# Nanobody substitutions against a Rhodobacterales LuxR family regulator

The target is a LuxR family transcriptional regulator from Rhodobacterales.

Target sequence: MTEPNLTPDEIAALFTRADGSFLCARWGRPVAPVIFGLADETLDIFRSAIRAVTSHAGLALAETDPEMGSNLMIFFTRDWDELADVPDLDRLTGQPGLPARLAEAGADQYRLFRFDADGGIRACLTFARLSGALADAHPAQLAEALAVRAMLTFARDVTPSRPLAALIRAAYDPVLPVASTDPSLALRLAARMAAGA

Starting nanobody, numbered sequentially along the chain: EVQLVESGGGLVQAGGSLRLSCVASGIGSSLLNSAWYRQPPGNERDWVATISAGKTSYADSVKGRFTVSRDNAKNTLYLQMNSLEPEDTATYYCWDGLNDIWGQGTLVTVSS

Computed backbone of the complex, before any changes:
């Protein structure tokens, strides 16, 4: 009956970086996904997961937008040293030596966002290494996790759950700002989740 | 910080060809999701062509005559314009869709 709740402090932690800065931003425009490095049958699993997650949040999905192009780009690679195929990765990410750092940290994913002038997400690029822990992941579970992690500017890799789905839905309520740097947003999110929204 | 510089515009006879270039520079610059737009004299900016992660799309008015392409090594976007018509006269702009950055434009004039 009662779902497990995220407390305001837990919510704030999800959006707080190591330097203490808080940022919770949602997409300010429809999502147009493209996925590279997967077999066609697996692509359908990812497309379905993205559609389910965006639909639950009330975020528009633009599967074809000839002018705007794709703004959620998911790149699967075998190992991090194969990121050479991404054009000018250091310039794109602003992070020289990123592949070596990801390998040293044992990371399986890396995500970056671009923002509109009002602070809403305009684009998300996700890089996922298949040779590590993801090699054994169930495709549907991986697809859901990647889709969920692209919905808000989480400060860490969250795991899909019913409370997290409720949090995302609350964050997409139009009465809330598209982006906030004020941790007090966590109180508003908790209140909306408790009201059953 | 991100800059886009277009070049290659000029005066050309109807039926002729031109190739426009757009060089991107600066931290965060990328042509992974980029486009050409054009603004005819006295009119609003119109979409011409998009290249997004290797997939191309075109406005109906230029399809079959214009080709958008990208050279990743040079961080350069191209627009090959063939079979030019007087209606193609416009200032052509390069757009970086990931950063929402525009170039300053290059003028193409197609004479009859």
């Amino acid at each position: 009956m009662t779902e497990p709740n995220l407390t305001p402090d837990e919510i704030a932690a999800l959006f707080t970086r190591a330097d203490g800065s808080f940022l919770c931003a949602r997409w300010g425009r429809p999502v147009a996904p493209v996925i590279f490095g997967l077999a066609d049958e697996t692509l359908d699993i990812f497309r379905s997961a993205i559609r389910a997650v965006t639909s639950h949040a009330g975020l528009a999905l633009a599967e074809t937008d000839p002018e705007m192009g794709s703004n959620l780009m998911i790149f699967f690679t075998r190992d991090w040293d194969e990121l050479a195929d991404v054009p000018d990765l250091d310039r794109l990410t602003g992070q020289p030596g990123l592949p070596a750092r990801l390998a040293e940290a044992g990371a399986d994913q890396y995500r970056l966002f671009r923002f509109d002038a009002d602070g809403g997400i305009r684009a998300c690029l996700t890089f996922a290494r298949l040779s590590g822990a993801l090699a054994d992941a169930h495709p549907a579970q991986l697809a859901e996790a990647l889709a969920v992690r692209a919905m808000l500017t989480f400060a860490r890799d969250v795991t899909p759950s019913r409370p997290l789905a409720a949090l995302i839905r609350a964050a997409y309520d139009p009465v809330l700002p598209v982006a906030s740097t004020d941790p007090s947003l966590a109180l508003r999110l908790a209140a909306r989740m408790a009201a059953g929204a | 910080e991100v800059q886009l510089v277009e070049s290659g515009g000029g005066l050309v006879q109807a039926g002729g060809s031109l190739r426009l270039s757009c060089v991107a520079s600066g931290i965060g610059s990328s042509l992974l999701n980029s486009a050409w737009y054009r603004q005819p004299p006295g009119n609003e900016r119109d979409w011409v062509a998009t290249i997004s992660a290797g997939k191309t799309s075109y406005a109906d008015s230029v399809k079959g005559r214009f080709t958008v392409s990208r050279d990743n090594a040079k961080n350069t976007l191209y627009l090959q314009m063939n079979s030019l018509e007087p209606e193609d006269t416009a200032t052509y702009y390069c757009w970086d869709g990931l950063n929402d950055i525009w170039g300053q434009g290059t003028l193409v004039t197609v004479s009859s």

All structures and binding effects here are predictions from computer-modelled interfaces, not measurements.

## Trial 1: S29N, N33S, T50H and A53M

With S29N, N33S, T50H and A53M, predicted engagement of the target waned sharply relative to the starting design, our first reference. No reliable pose emerged.

In the reference, binder N33 hydrogen-bonded to the backbone of target M68 and S70, and binder T50 to that of P66 and E67. Binder A53 rested against target F36 and M73, while S29 only grazed the surface. Bulk at 50 or 53 may have crowded the interface, but no single substitution could be blamed.

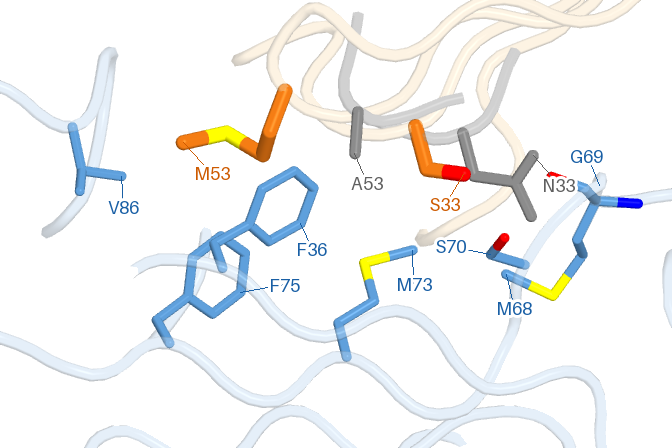
A53M and N33S near target F36, S70 and M73, with old side chains gray, new ones orange and target residues blue. In every panel, a dashed line is a polar contact in that particular model; some don't hold up in repeat predictions, and the text doesn't count them.

## Trial 2: G26F, W95G, N99S and D100T

The takeaway for G26F, W95G, N99S and D100T: modelled binding deteriorated badly, with no dependable pose.

G26 had been peripheral, but the other positions anchored the binder's CDR3 loop. W95 lay against target M68, N99 hydrogen-bonded to target R114, and D100 formed a salt bridge with target R122. Threonine cannot supply that charge, one of several possible costs.

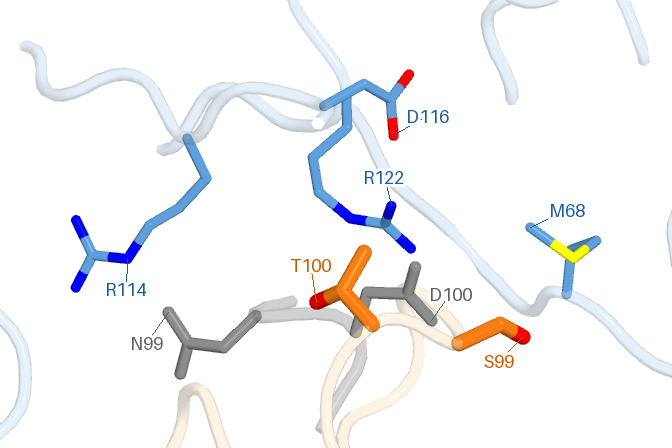
N99S and D100T overlaid on the reference pose, near target R114, D116 and R122.

## Trial 3: N99D

With N99D, the binder's predicted hold on the target loosened.

The CDR3 hydrogen bond to target R114 became a salt bridge, which looks attractive on paper. Elsewhere, however, binder Y37 lost its hydrogen bond to target E67. The new charge may not have repaid the cost of shedding water, particularly beside the binder's already negative D100.

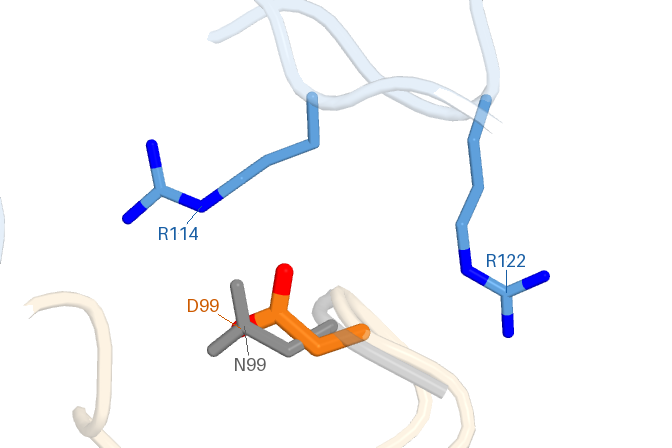
N99D with target R114 and R122.

## Trial 4: S52D

With S52D applied, predicted binding was greatly reduced, and no convincing complex formed.

S52, in the binder's CDR2, had nestled against target G69 and hydrogen-bonded to the S70 backbone. Aspartate is larger, charged and unable to donate a hydrogen bond from its side chain, so it probably suited this close approach poorly.

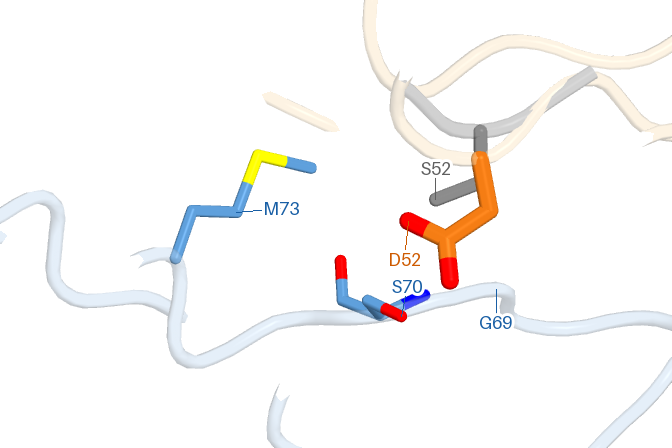
S52D overlaid on the reference pose, beside target G69, S70 and M73.

## Trial 5: N33H

The binder was altered by N33H, and its computed grip loosened drastically. The pose became uncertain.

Asparagine at this CDR1 position had bonded to the backbone of target M68 and S70. Histidine can also form hydrogen bonds, but its rigid ring may have been too bulky so near the target's main chain.

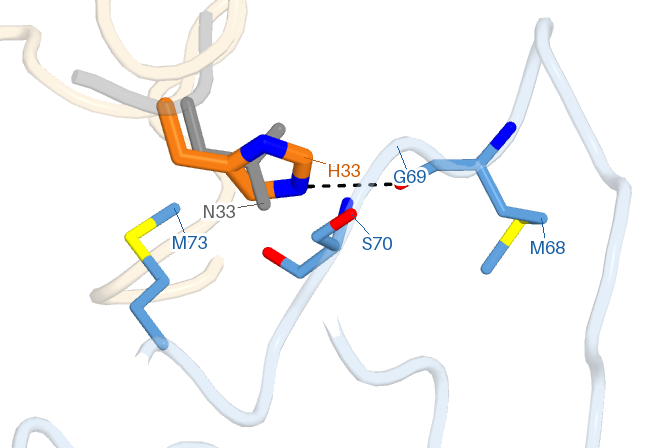
N33H beside target M68, G69 and S70.

## Trial 6: S29R, N33Y, T50I and G97D

Predicted engagement by the S29R, N33Y, T50I and G97D variant fell steeply, leaving no trustworthy pose.

Tyrosine put an even larger ring at binder position 33, and isoleucine removed the hydroxyl with which T50 could bond to the target backbone. Either could have hurt, as could the charges added at the peripheral S29 and at G97, whose backbone had bonded to target R122.

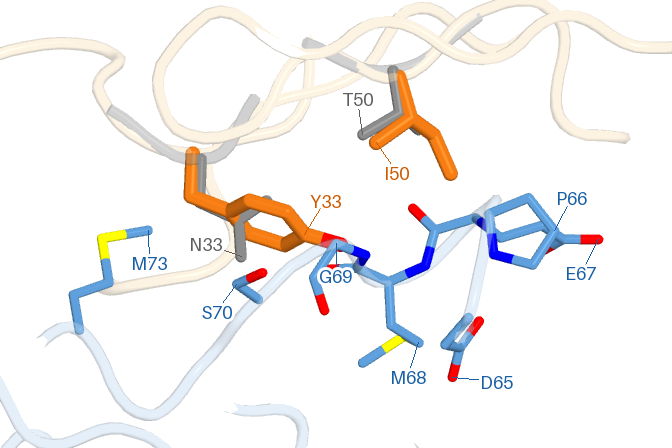
N33Y and T50I overlaid on the reference pose, along target P66 to S70.

## Trial 7: T50S

For T50S, the takeaway was a severe deterioration in modelled binding, without a settled pose.

Binder T50 had both bonded to the backbone of target P66 and E67 and pressed against E67. Serine keeps the hydroxyl but lacks the methyl group, suggesting that threonine's branched shape helped fill the space or aim the hydroxyl.

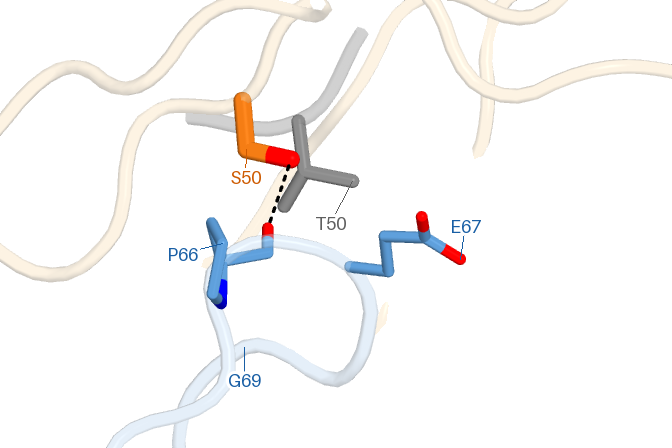
T50S near target P66, E67 and G69.

## Trial 8: T50I, A53M, K55W and G97W

With T50I, A53M, K55W and G97W, the predicted hold slackened dramatically, and the binder could not be placed reliably.

Binder K55 had made no lasting target contact, but T50, A53 and G97 all sat at the interface. Larger, greasier side chains there may have clashed or displaced hydrogen bonds, though their separate effects were unknown.

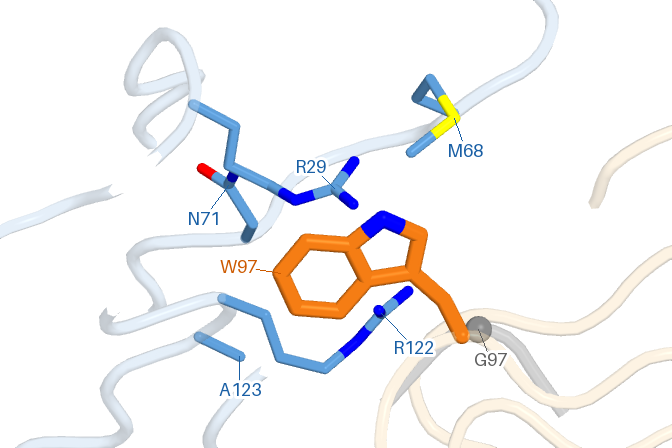
G97W overlaid on the reference pose, near target M68, R122 and A123.

## Trial 9: S29P, L32I, S52Y and A53R

With S29P, L32I, S52Y and A53R applied, expected binding dropped far below the reference, with no credible pose.

Binder L32 had touched target M73, P87 and L92, and A53 had met F36 and M73. Arginine brought charge to this hydrophobic patch, while tyrosine demanded much more room than S52. Isoleucine's different branching and proline's constraint on CDR1 may also have contributed.

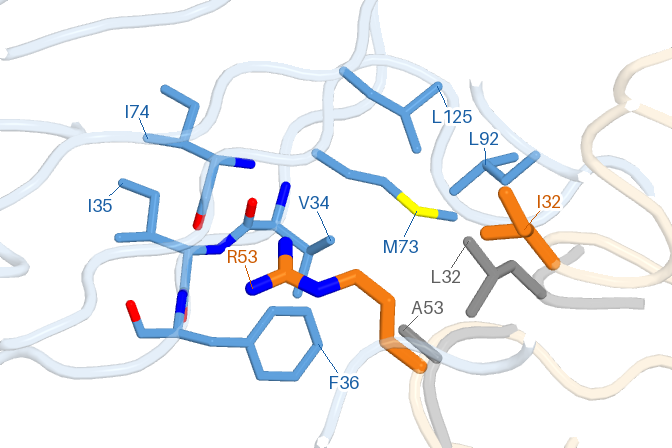
A53R and L32I overlaid on the reference pose, near target F36, M73 and L92.

## Trial 10: G28F, L32Q, S52L and G97Q

The binder received G28F, L32Q, S52L and G97Q, and its modelled grip weakened greatly. No clear pose was found.

Binder G28 had shared a backbone hydrogen bond with target R91, which phenylalanine might have disturbed. L32Q made a hydrophobic contact polar, S52L removed a hydroxyl, and G97Q added a side chain near target R122. Their effects could not be separated.

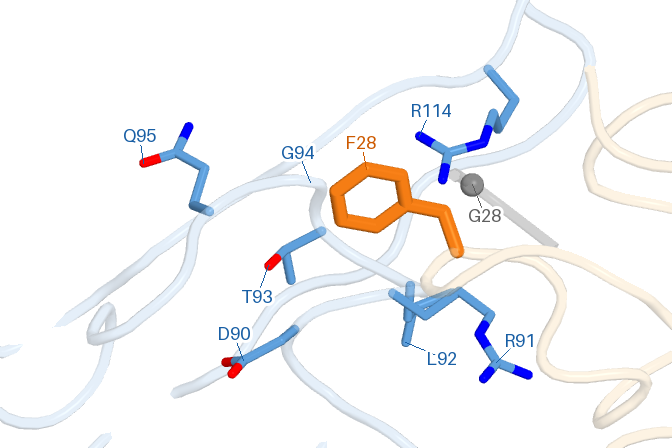
G28F overlaid on the reference pose, near target D90, R91 and L92.

## Trial 11: D100S

Engagement by the D100S variant was predicted to wane severely, and the pose was no longer dependable.

Binder D100 had lain against target R122 and formed a salt bridge with it, despite sitting near the like-charged target D116. Neutral serine would ease that repulsion but forfeit the bridge, which apparently mattered more.

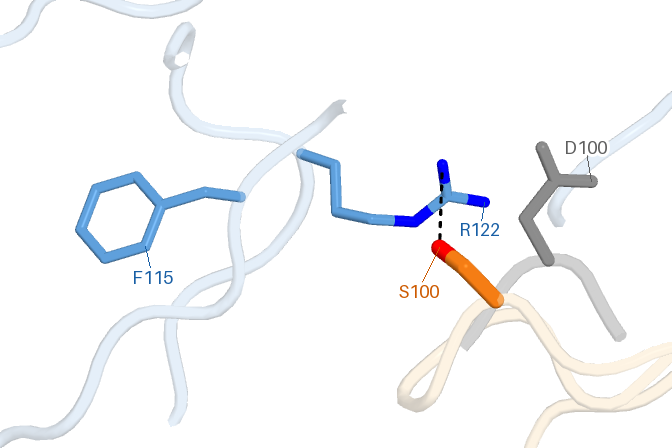
D100S near target F115 and R122.

## Trial 12: I27L, W95Q, G97Q and L98I

The takeaway for I27L, W95Q, G97Q and L98I: predicted binding improved, and this variant became the reference.

Binder Q97 kept the backbone bond to target R122 and added hydrogen bonds to the backbone of E67 and G69. In CDR1, L27 settled against target G94 and P96, where isoleucine had only skimmed the surface. Binder I98 leaned on target A123, giving up leucine's L125 contact and backbone bond to R122, while Q95 lost tryptophan's contact with target M68.

The binder also lost the G28 bond to target R91, the N33 bond to M68 and the T50 packing against E67. The new contacts plausibly outweighed these losses, but credit belonged to the whole set. G97Q, after all, had also appeared in trial 10.

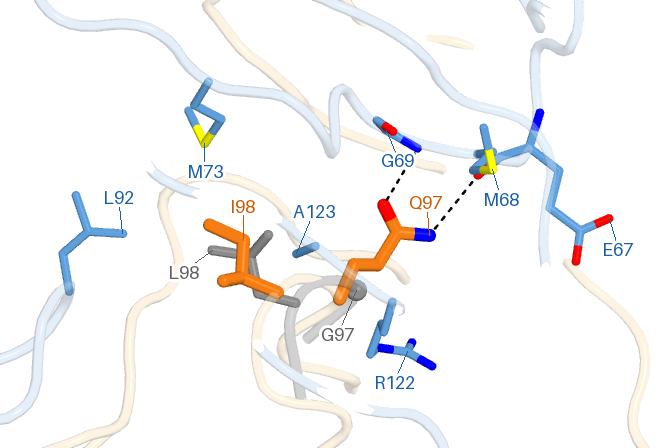
L98I and G97Q among target E67, G69, R122 and A123.

## Trial 13: L27Y, S29K, T50A and N99R

With L27Y, S29K, T50A and N99R, the computed hold became far looser than the new reference's, with no reliable pose.

Alanine lacked binder T50's hydroxyl for bonding to the target E67 backbone, and N99R placed a positive charge near target R114. Both were plausible liabilities. Tyrosine may also have disrupted L27's fit against target G94 and P96, whereas S29 had little contact to lose.

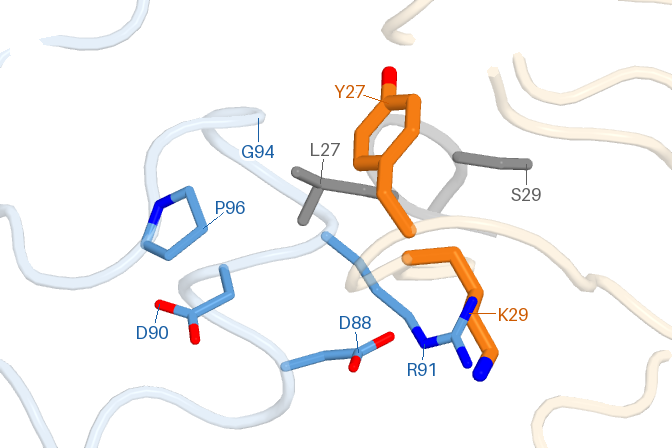
L27Y and S29K overlaid on the reference pose, near target D88, R91, G94 and P96.

## Trial 14: S57L

With S57L applied, modelled binding was heavily reduced.

Binder S57 had touched target P66 and hydrogen-bonded to its backbone. Leucine lay against D65 and P66 but lost that bond. Binder T50 switched its bond from the target's E67 backbone to P66, Q97 gained a bond to P66, and Y37 lost both its packing and its hydrogen bond with E67. The larger side chain seemed to shift the binder along this loop at E67's expense.

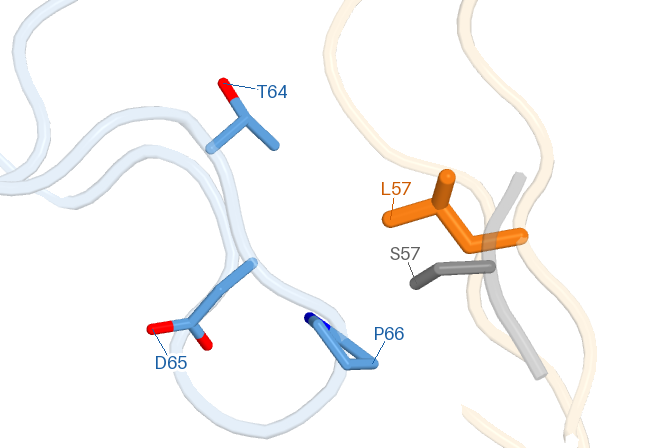
S57L beside target T64, D65 and P66.

## Trial 15: S29Q, S52T, S57L and Q95N

The binder was given S29Q, S52T, S57L and Q95N, and its predicted grip loosened markedly, leaving the pose unresolved.

S57L had already been costly alone. Threonine kept the hydroxyl at binder position 52, but its extra methyl may have crowded target G69. Binder S29 and Q95 had made only glancing contacts.

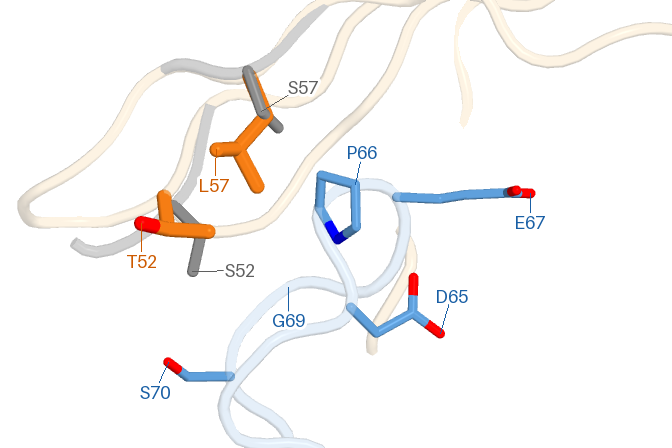
S57L and S52T overlaid on the reference pose, near target P66, G69 and S70.

## Trial 16: N33S

Predicted engagement by the N33S variant intensified, making it the new reference.

Serine preserved asparagine's hydrogen bond to the target S70 backbone, and binder I98 gained contact with target L92. The smaller residue may have let the surfaces settle closer, consistent with the poor showing of histidine. N33S had also featured in trial 1, but with other substitutions and an earlier reference.

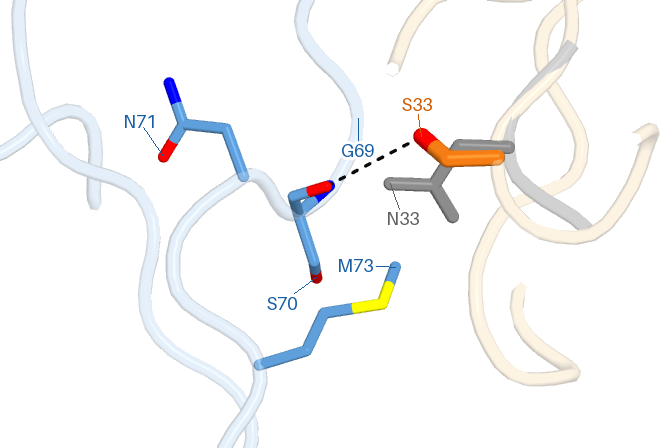
N33S near target G69, S70 and M73.

## The final design

The best design carried I27L, N33S, W95Q, G97Q and L98I, and was predicted to bind far better than the start, with a confidently modelled interface.

Final sequence: EVQLVESGGGLVQAGGSLRLSCVASGLGSSLLSSAWYRQPPGNERDWVATISAGKTSYADSVKGRFTVSRDNAKNTLYLQMNSLEPEDTATYYCQDQINDIWGQGTLVTVSS

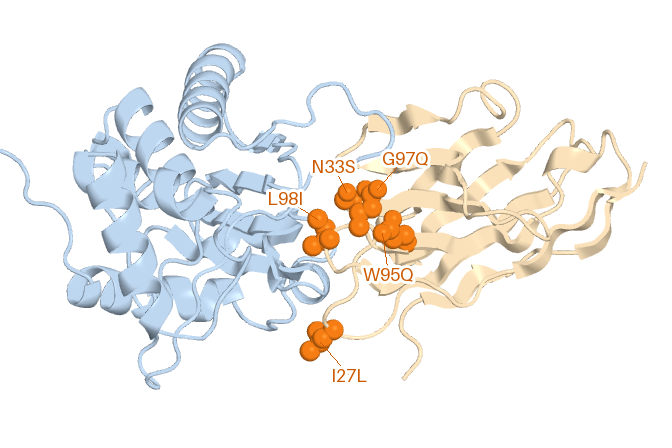
The final complex, with the target pale blue, the binder pale orange and substituted side chains as orange spheres.

## What this target wants

The predictions favor compact polar side chains along the target's P66 to S70 loop. Binder S33, T50, S52 and S57 bonded to its backbone, as did the longer Q97, while framework Y37 and W47 gripped E67.

They also favor modest hydrophobic residues nearby: binder L32 and I98 against target M73 and L92, A53 against F36, and L27 against P96. Among the target's arginines, R122 was best served by the negative binder D100, and R114 by the neutral N99. Binder G28 bonded to target R91, and framework R70 paired with target D88.

The models argue against a ring at binder position 33, charge at 52 or 99, leucine at 57, or losing D100's charge. Even trimming T50 to serine was costly, so shape appeared to matter as much as polarity.